# Fitting a nanobody to a helix of pyridoxamine 5'-phosphate oxidase

This site on pyridoxamine 5'-phosphate oxidase from *Flavisolibacter* is a largely helical surface of mixed chemistry. Tryptophan, leucine, valine and methionine lie among histidines and asparagines, so a binder has to cover greasy side chains without stranding the polar groups between them. Every structure and outcome here comes from prediction, and nothing has been measured.

Target sequence: MIGHLTETECKGFLKKEIVGRIGCSVNDETYVVPVNYLFDGNNIIAHSQEGKKIEMMRLNPKVCFEADDMKTLKNWRSVIAWGTYKEITDDTEKWDTLHNFVNRMMHFKFSETALPPEIMPQRMHPRSGKLKTVVFKIIIDKLTGRYEIEDE

Starting nanobody: QVQLVESGGGLVQAGGSLRLSCTASGRTGSIIELAWFRQAPGKERDRVSAILSLLDFTWYHDSVKGRFTISRDNAKNTVYLQMNSLKPEDTAVYYCAAYQSIPSDPYGYRVYWGQGTQVTVSS

This is the structural model for those sequences.
Amino acid sequence: MIGHLTETECKGFLKKEIVGRIGCSVNDETYVVPVNYLFDGNNIIAHSQEGKKIEMMRLNPKVCFEADDMKTLKNWRSVIAWGTYKEITDDTEKWDTLHNFVNRMMHFKFSETALPPEIMPQRMHPRSGKLKTVVFKIIIDKLTGRYEIEDE
Amino acid sequence: QVQLVESGGGLVQAGGSLRLSCTASGRTGSIIELAWFRQAPGKERDRVSAILSLLDFTWYHDSVKGRFTISRDNAKNTVYLQMNSLKPEDTAVYYCAAYQSIPSDPYGYRVYWGQGTQVTVSS
């Protein structure tokens, strides 16, 4: 059957997943990229290196976010959040956020599928500190969810 | 369980340098963070510097920025604190700390402490 997730189910889903996609736009240019995230109950929190998505979200902070667990074409859940991009600039808040990401990664068990390189925060050889890590949140304004479960 | 052993403390003249070491042993998997704290007589224990596992990201207290450098050697399970341009105010017992994730709680952690090493900076 196909249905809608309640707000509580949407939040529970977001809390369990660790990968989603951010959609952003500037002047009719649209851009969609995967991100590693945490859900704190009200916000999508993520980190990224400087780059195109960060530049775009600084110019237009109205964004969306999507996460799903597509098990089969007849067994899946999907949540979409619409919200506002805001950078976290306080050093203590940034440290606490990155600490939580590392703690979450310690609990994450990699399946046969590797995470995209942008989501993997540590590399085998550090770059000379040239890329600045940006920590940010999406303050959620609207949250919707859908699912399909195969009937017996 | 994690055991931490600090070394490298001592007496040094102001403007001098010391390098602290902390070696972790036991069940060292899933360590989130390694940190250095210090406690002067009659004062609270304060965080001096920290380094995250898995990320090339470090933190420094403002009073030591530019003078102290935290680093690690994963092959030796050792974290270092290079302390340069030492001041009498840096006199304290320096403690190593390890933050380890809790398997049943993705947001919780345990903290383990070393015994501390004395650093004394004379005028």

Residues are numbered sequentially along each chain, not by an antibody scheme. All mutations are in the nanobody, and each candidate is built from the current lead and compared with it.

At the outset, CDR2 covers the target's Trp95, Leu98 and Val102, CDR1 sits against its His99, and the CDR3 backbone hydrogen-bonds to its Asn103 and His107.

## CDR3 and CDR1 contacts

The first candidate takes Tyr107 to His in CDR3, and the modelled interface is essentially unchanged. The tyrosine only grazes the target, around Lys15, Leu38 and Arg104, and the histidine finds no steady partner. Neighbouring CDR3 contacts reshuffle, but there seems to be little to lose by shrinking this ring.

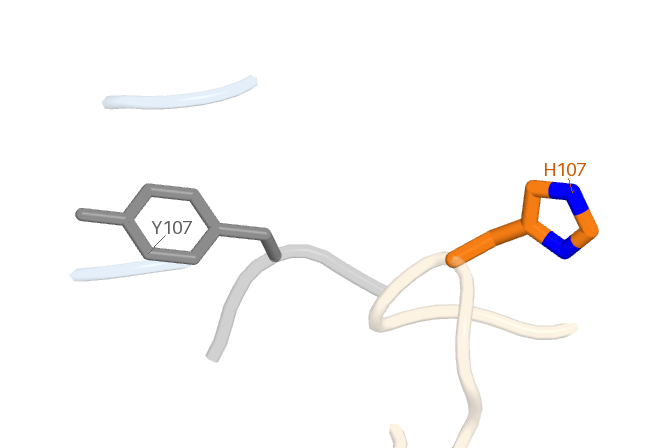
Tyr107 to His, with the old binder laid onto the new pose, the old side chain gray and the new one orange; target residues, blue in close-ups, are too distant to be drawn here. In every panel, a dashed line is a polar contact in that particular model; only those that persist from model to model count as bonds in the text.

Ile31 to Glu, in CDR1, also makes no real difference. Both side chains merely brush the target's Met106, although the nanobody's Glu33 gains a hydrogen bond to the target's Trp95. Indifference to a new charge suggests that position 31 faces mostly solvent.

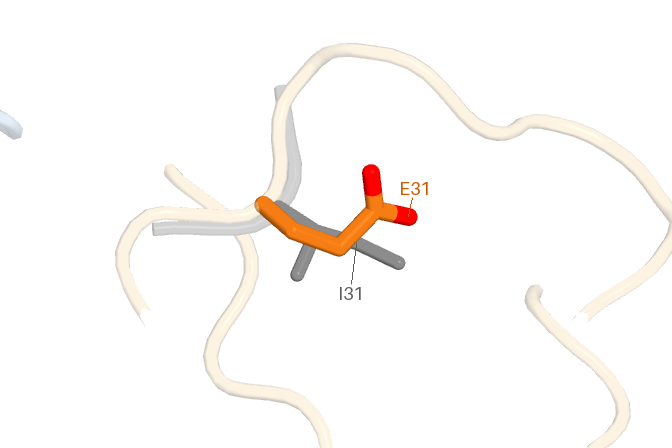
Ile31 to Glu, with no target residue near enough to be drawn.

## The helix from Trp95 to His107

With Phe57 to Tyr in CDR2, the modelled interface improves. The ring stays against the target's Trp95 and Leu98 and now also reaches its Thr133. Tyrosine plausibly suits the border of a hydrophobic patch, keeping the aromatic face while adding a tip that tolerates water. This candidate becomes the current lead.

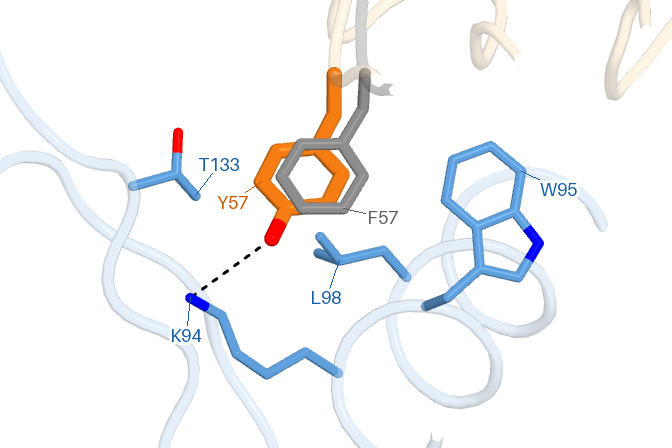
Phe57 to Tyr, with the target's Lys94, Trp95, Leu98 and Thr133.

Changing Ser101 to His in CDR3 leaves the modelled interface about level. Histidine keeps serine's hydrogen bond to the target's Asn103 and lays its ring against the target's Met106 and His107. The added contacts bring no clear benefit, and the lead retains serine.

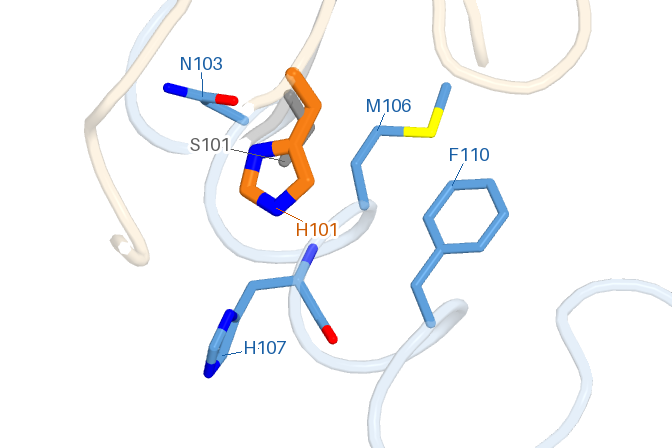
Ser101 to His, beside the target's Asn103, Met106, His107 and Phe110.

Next comes Glu33 to Ala in CDR1, and the modelled interface improves. Glutamate lies against the target's Trp95 and His99 and hydrogen-bonds to the latter, whereas alanine touches only Trp95. The likely reason is that stripping water from a carboxylate beside the indole costs more than the hydrogen bond repays. The surroundings shift too: the nanobody's Trp59 gains a hydrogen bond to the target's Thr92, while its Tyr57 leaves the target's Thr133. Ala33 is carried forward.

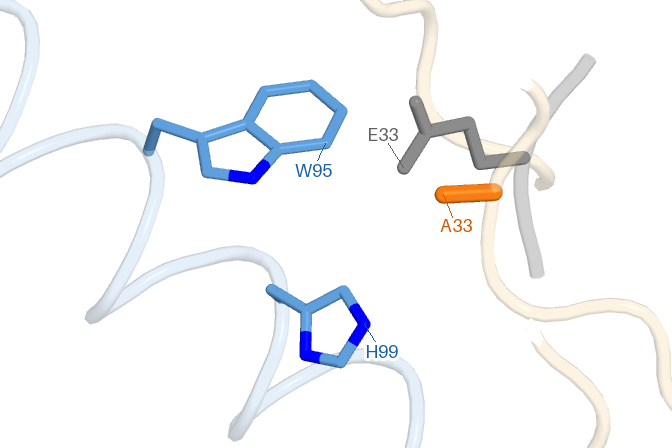
Glu33 to Ala, with the target's Trp95 and His99.

Next door, Ile32 to Tyr has no appreciable effect. Isoleucine already covers the target's His99, Val102 and Asn103; tyrosine extends this to Met106 and hydrogen-bonds to His99. Meanwhile, the backbone of the nanobody's Pro103 loses its bond to the target's His107, so gains and losses may cancel.

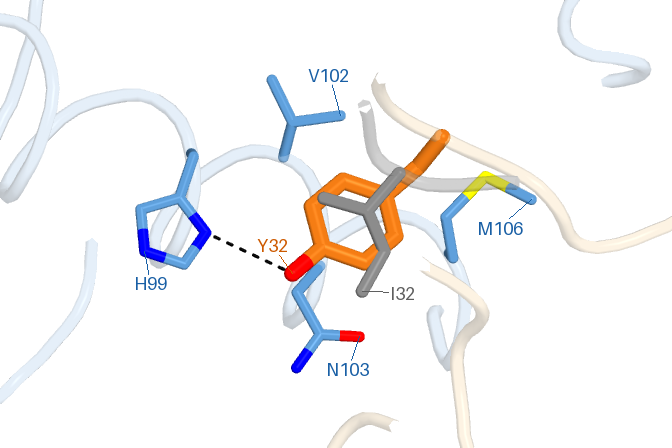
Ile32 to Tyr, facing the target's His99, Val102, Asn103 and Met106.

After Pro106 to Gln in CDR3, the modelled interface holds steady. Proline rests against the target's His107, and glutamine makes no lasting contact. That touch appears dispensable, though the lead keeps its proline.

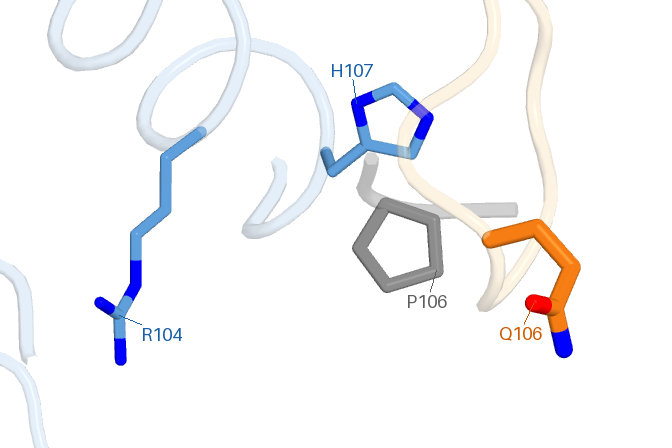
Pro106 to Gln, near the target's Arg104 and His107.

Ala33 to Pro, in CDR1, makes the modelled interface deteriorate sharply. Alanine's contact with the target's Trp95 disappears, and the neighbouring Ile32 comes away from the target's His99 and Asn103. A new salt bridge from framework Arg47 to the target's Asp96 does not compensate. Proline restricts the backbone and removes its amide hydrogen, so it probably distorts the stretch that presents both CDR1 side chains.

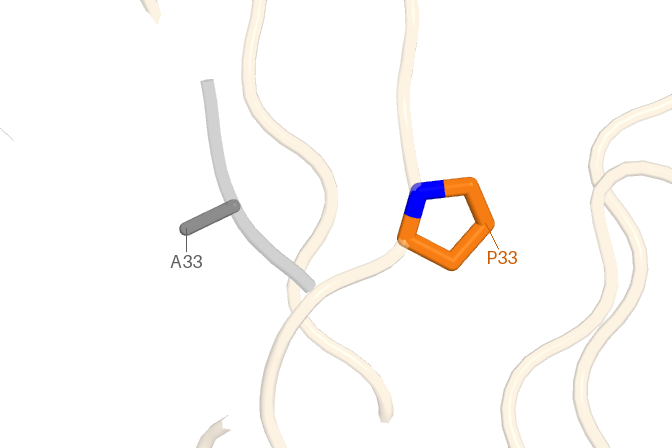
Ala33 to Pro, with the old binder laid onto the new pose and no target residue close enough to show.

## Lys15 and the surface around Val102

Tyr107 to Glu, in CDR3, leaves the modelled interface much as it was. The tyrosine now leans on the target's Lys15, and glutamate replaces that contact with a salt bridge. Exposed ion pairs often yield little because water competes for both partners, and here the nanobody's Ser101 also loses its hydrogen bond to the target's Asn103.

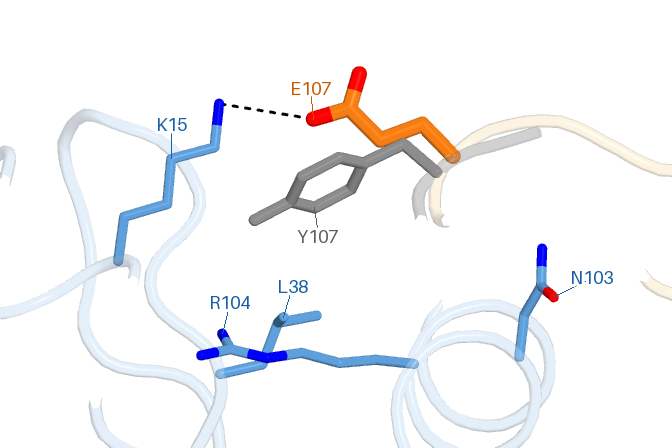
Tyr107 to Glu, with the target's Lys15, Leu38, Asn103 and Arg104.

In CDR2, Leu54 to Ile is likewise neutral. Both isomers touch the target's Val102 and Met106, with isoleucine trading Pro121 for Met105. One hydrophobic contact seems as good as the other.

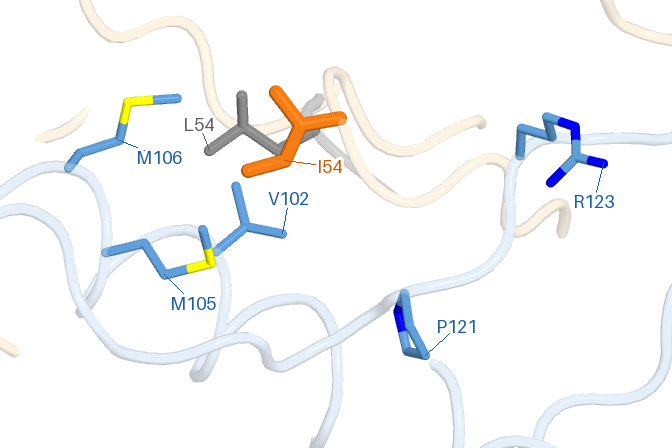
Leu54 to Ile, among the target's Val102, Met105, Met106, Pro121 and Arg123.

The next candidate combines Leu52 to Ile in CDR2 with Ser101 to His and Tyr109 to Gln in CDR3, and the modelled interface improves. Ile52 covers the same target residues as leucine: Trp95, Leu98, His99 and Val102. His101 hydrogen-bonds to both the side chain and backbone of the target's Asn103 and rests against its Met106 and His107. Where Tyr109 simply touches the target's His99, glutamine adds a hydrogen bond and reaches Asn103 as well.

An amide and an imidazole are reasonable partners for this polar stretch, but the credit cannot be divided, particularly as His101 alone was neutral in an earlier lead. All three mutations enter the current lead.

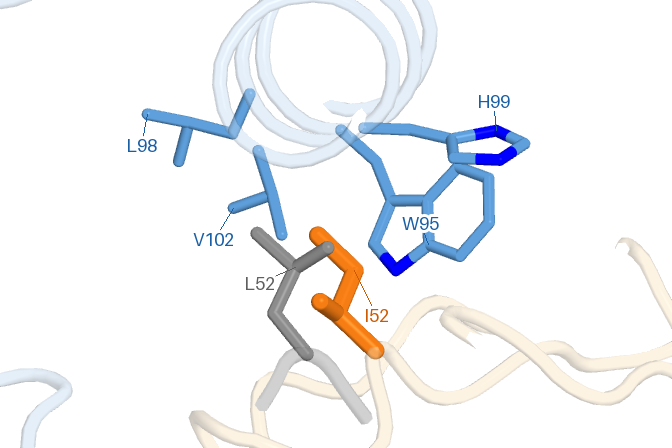
Leu52 to Ile, against the target's Trp95, Leu98, His99 and Val102.

## CDR2 between the helix and Ile119

Leu55 to Tyr in CDR2 produces no clear change. Leucine spans the target's Val102 and Ile119, while the larger ring gives up Val102 and lies against Glu118 and Ile119. There is apparently room to settle away from the helix.

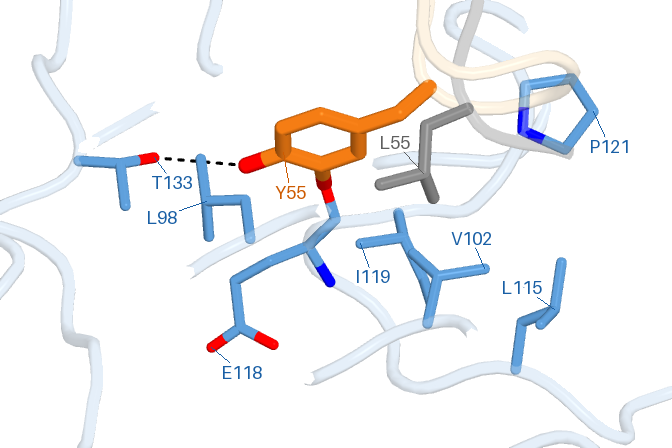
Leu55 to Tyr, with target residues including Val102, Glu118 and Ile119.

Taking Leu55 to Gly also leaves the modelled interface about the same. The side-chain contacts with the target's Val102 and Ile119 vanish, and a hydrogen bond forms between the glycine and Ile119 backbones. Either that bond compensates, or the leucine contributes little.

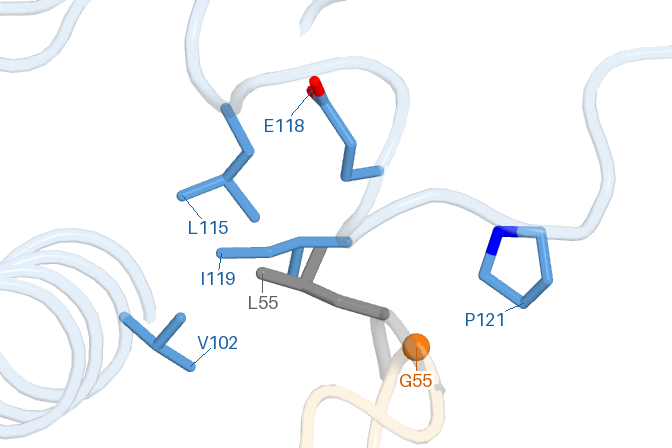
Leu55 to Gly, near the target's Val102, Glu118, Ile119 and Pro121.

When the mutation is Ile52 to Tyr, also in CDR2, the modelled interface deteriorates. Tyrosine still touches the target's Trp95, Leu98 and His99 and adds hydrogen bonding to the helix backbone, but it loses Val102. The nanobody's Ala33 also parts from the target's His99, and its Arg47 and Tyr57 lose interactions with the target's Trp95. The ring is probably too bulky for this central position and pushes its neighbours off the helix.

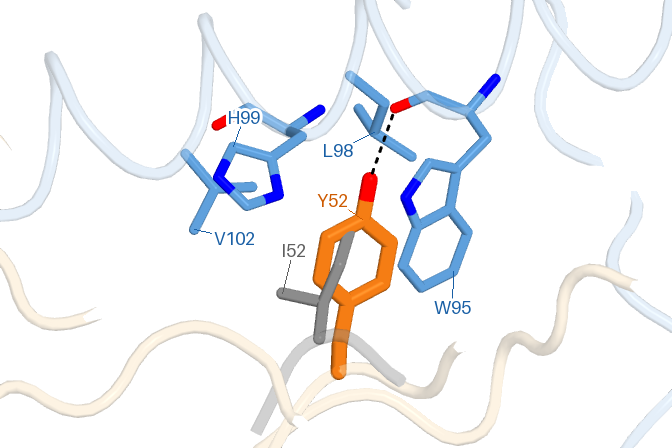
Ile52 to Tyr, with the target's Trp95, Leu98, His99 and Val102.

The modelled interface scarcely responds to Leu55 to Met. The flexible chain keeps the target's Val102 and exchanges Ile119 for Leu98. Together with tyrosine and glycine, this suggests a position that demands no particular size or shape.

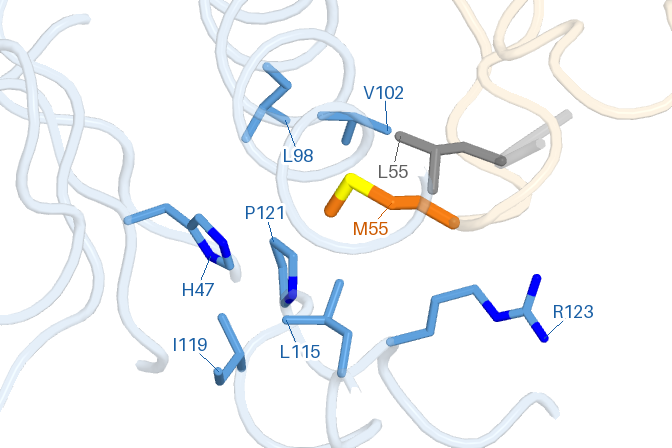
Leu55 to Met, with target residues including Leu98, Val102 and Ile119.

## Where the three CDRs meet the target

A candidate carrying Ile32 to Val in CDR1, plus Ile52 to Leu and Asp56 to Gly in CDR2, comes out level with the lead. Val32 loses the target's His99 but keeps Val102, Asn103 and Met106. Leu52 loses the target's Val102, and position 56 has no steady contact before or after. Modest aliphatic changes seem tolerated, at least together. The loss of Val102 is therefore unlikely to be the whole explanation for Tyr52.

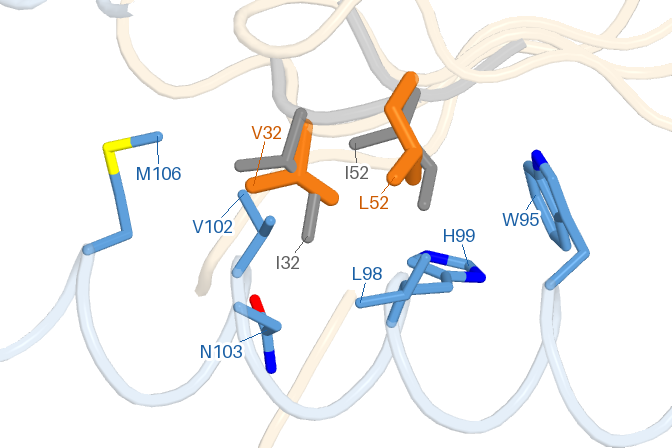
Ile32 to Val and Ile52 to Leu, with the old binder laid onto the new pose and the target's Trp95, Leu98, His99, Val102, Asn103 and Met106.

Ala33 to Glu in CDR1 is then combined with Leu55 to Ile and Asp56 to Gly in CDR2, and the modelled interface deteriorates. Glutamate restores the hydrogen bond to the target's His99, Ile55 exchanges the target's Ile119 for Leu98, and Gly56 stays out of contact. Elsewhere, the nanobody's Arg47 loses its salt bridge to the target's Asp96, and its Tyr57 loses a backbone hydrogen bond with the target's Trp95. No mutation is isolated here, but glutamate is the main suspect, since removing it helped earlier and positions 55 and 56 have tolerated change.

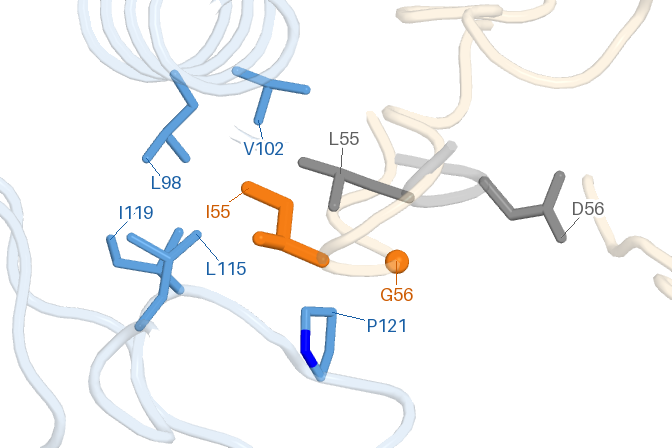
Leu55 to Ile and Asp56 to Gly, with the target's Leu98, Val102, Leu115, Ile119 and Pro121.

With Tyr107 to Phe in CDR3, the modelled interface neither improves nor deteriorates. In this lead, tyrosine hydrogen-bonds to the target's Arg104 and the backbone of its Lys15. Phenylalanine gives up those bonds and the contact with Leu38, but lies against Lys15 and Arg104 and keeps a backbone hydrogen bond to the target's Asn103. The hydroxyl appears to add little.

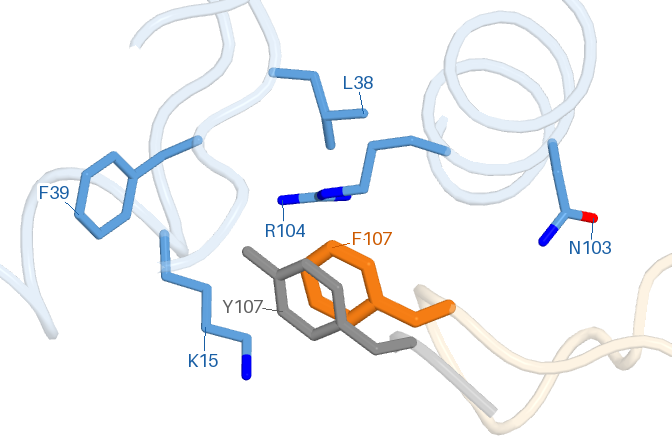
Tyr107 to Phe, with the target's Lys15, Leu38, Phe39, Asn103 and Arg104.

## The interface as a whole

The best design carries Glu33 to Ala, Leu52 to Ile, Phe57 to Tyr, Ser101 to His and Tyr109 to Gln. Its modelled interface is greatly improved over the start, although the prediction is only moderately confident.

Final nanobody: QVQLVESGGGLVQAGGSLRLSCTASGRTGSIIALAWFRQAPGKERDRVSAIISLLDYTWYHDSVKGRFTISRDNAKNTVYLQMNSLKPEDTAVYYCAAYQHIPSDPYGQRVYWGQGTQVTVSS

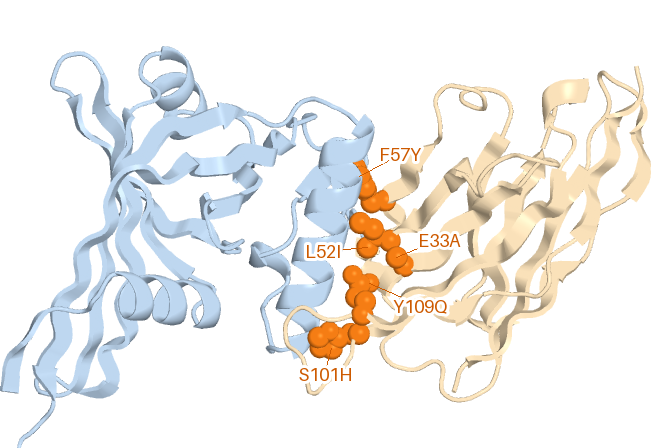
The final complex, with the target pale blue, the nanobody pale orange and the side chains that differ from the start as orange spheres.

The predictions favor a close fit to the target helix from Trp95 to His107. Over its Trp95, Leu98, His99 and Val102, they favor a small, uncharged alanine at nanobody position 33, a medium aliphatic side chain at 52 and tyrosine at 57. The nanobody's Ile32 and Trp59 extend this cover. Framework Arg47 and Lys65 pair with the target's Asp96 and Asp91, though neither is tested by mutation.

Against the target's His99, Asn103 and His107, the favored arrangement is CDR3 backbone hydrogen bonding supported by polar side chains, His101 and Gln109, whose benefit is seen only together with Ile52. Nanobody positions 31, 54, 55, 106 and 107 accept the substitutions tried without clear gain or loss.

The things to avoid are proline at 33, probably glutamate there too, and a bulky aromatic at 52. In these models, an extra hydrogen bond is a poor trade if it disturbs the fit around the target's Trp95 and His99.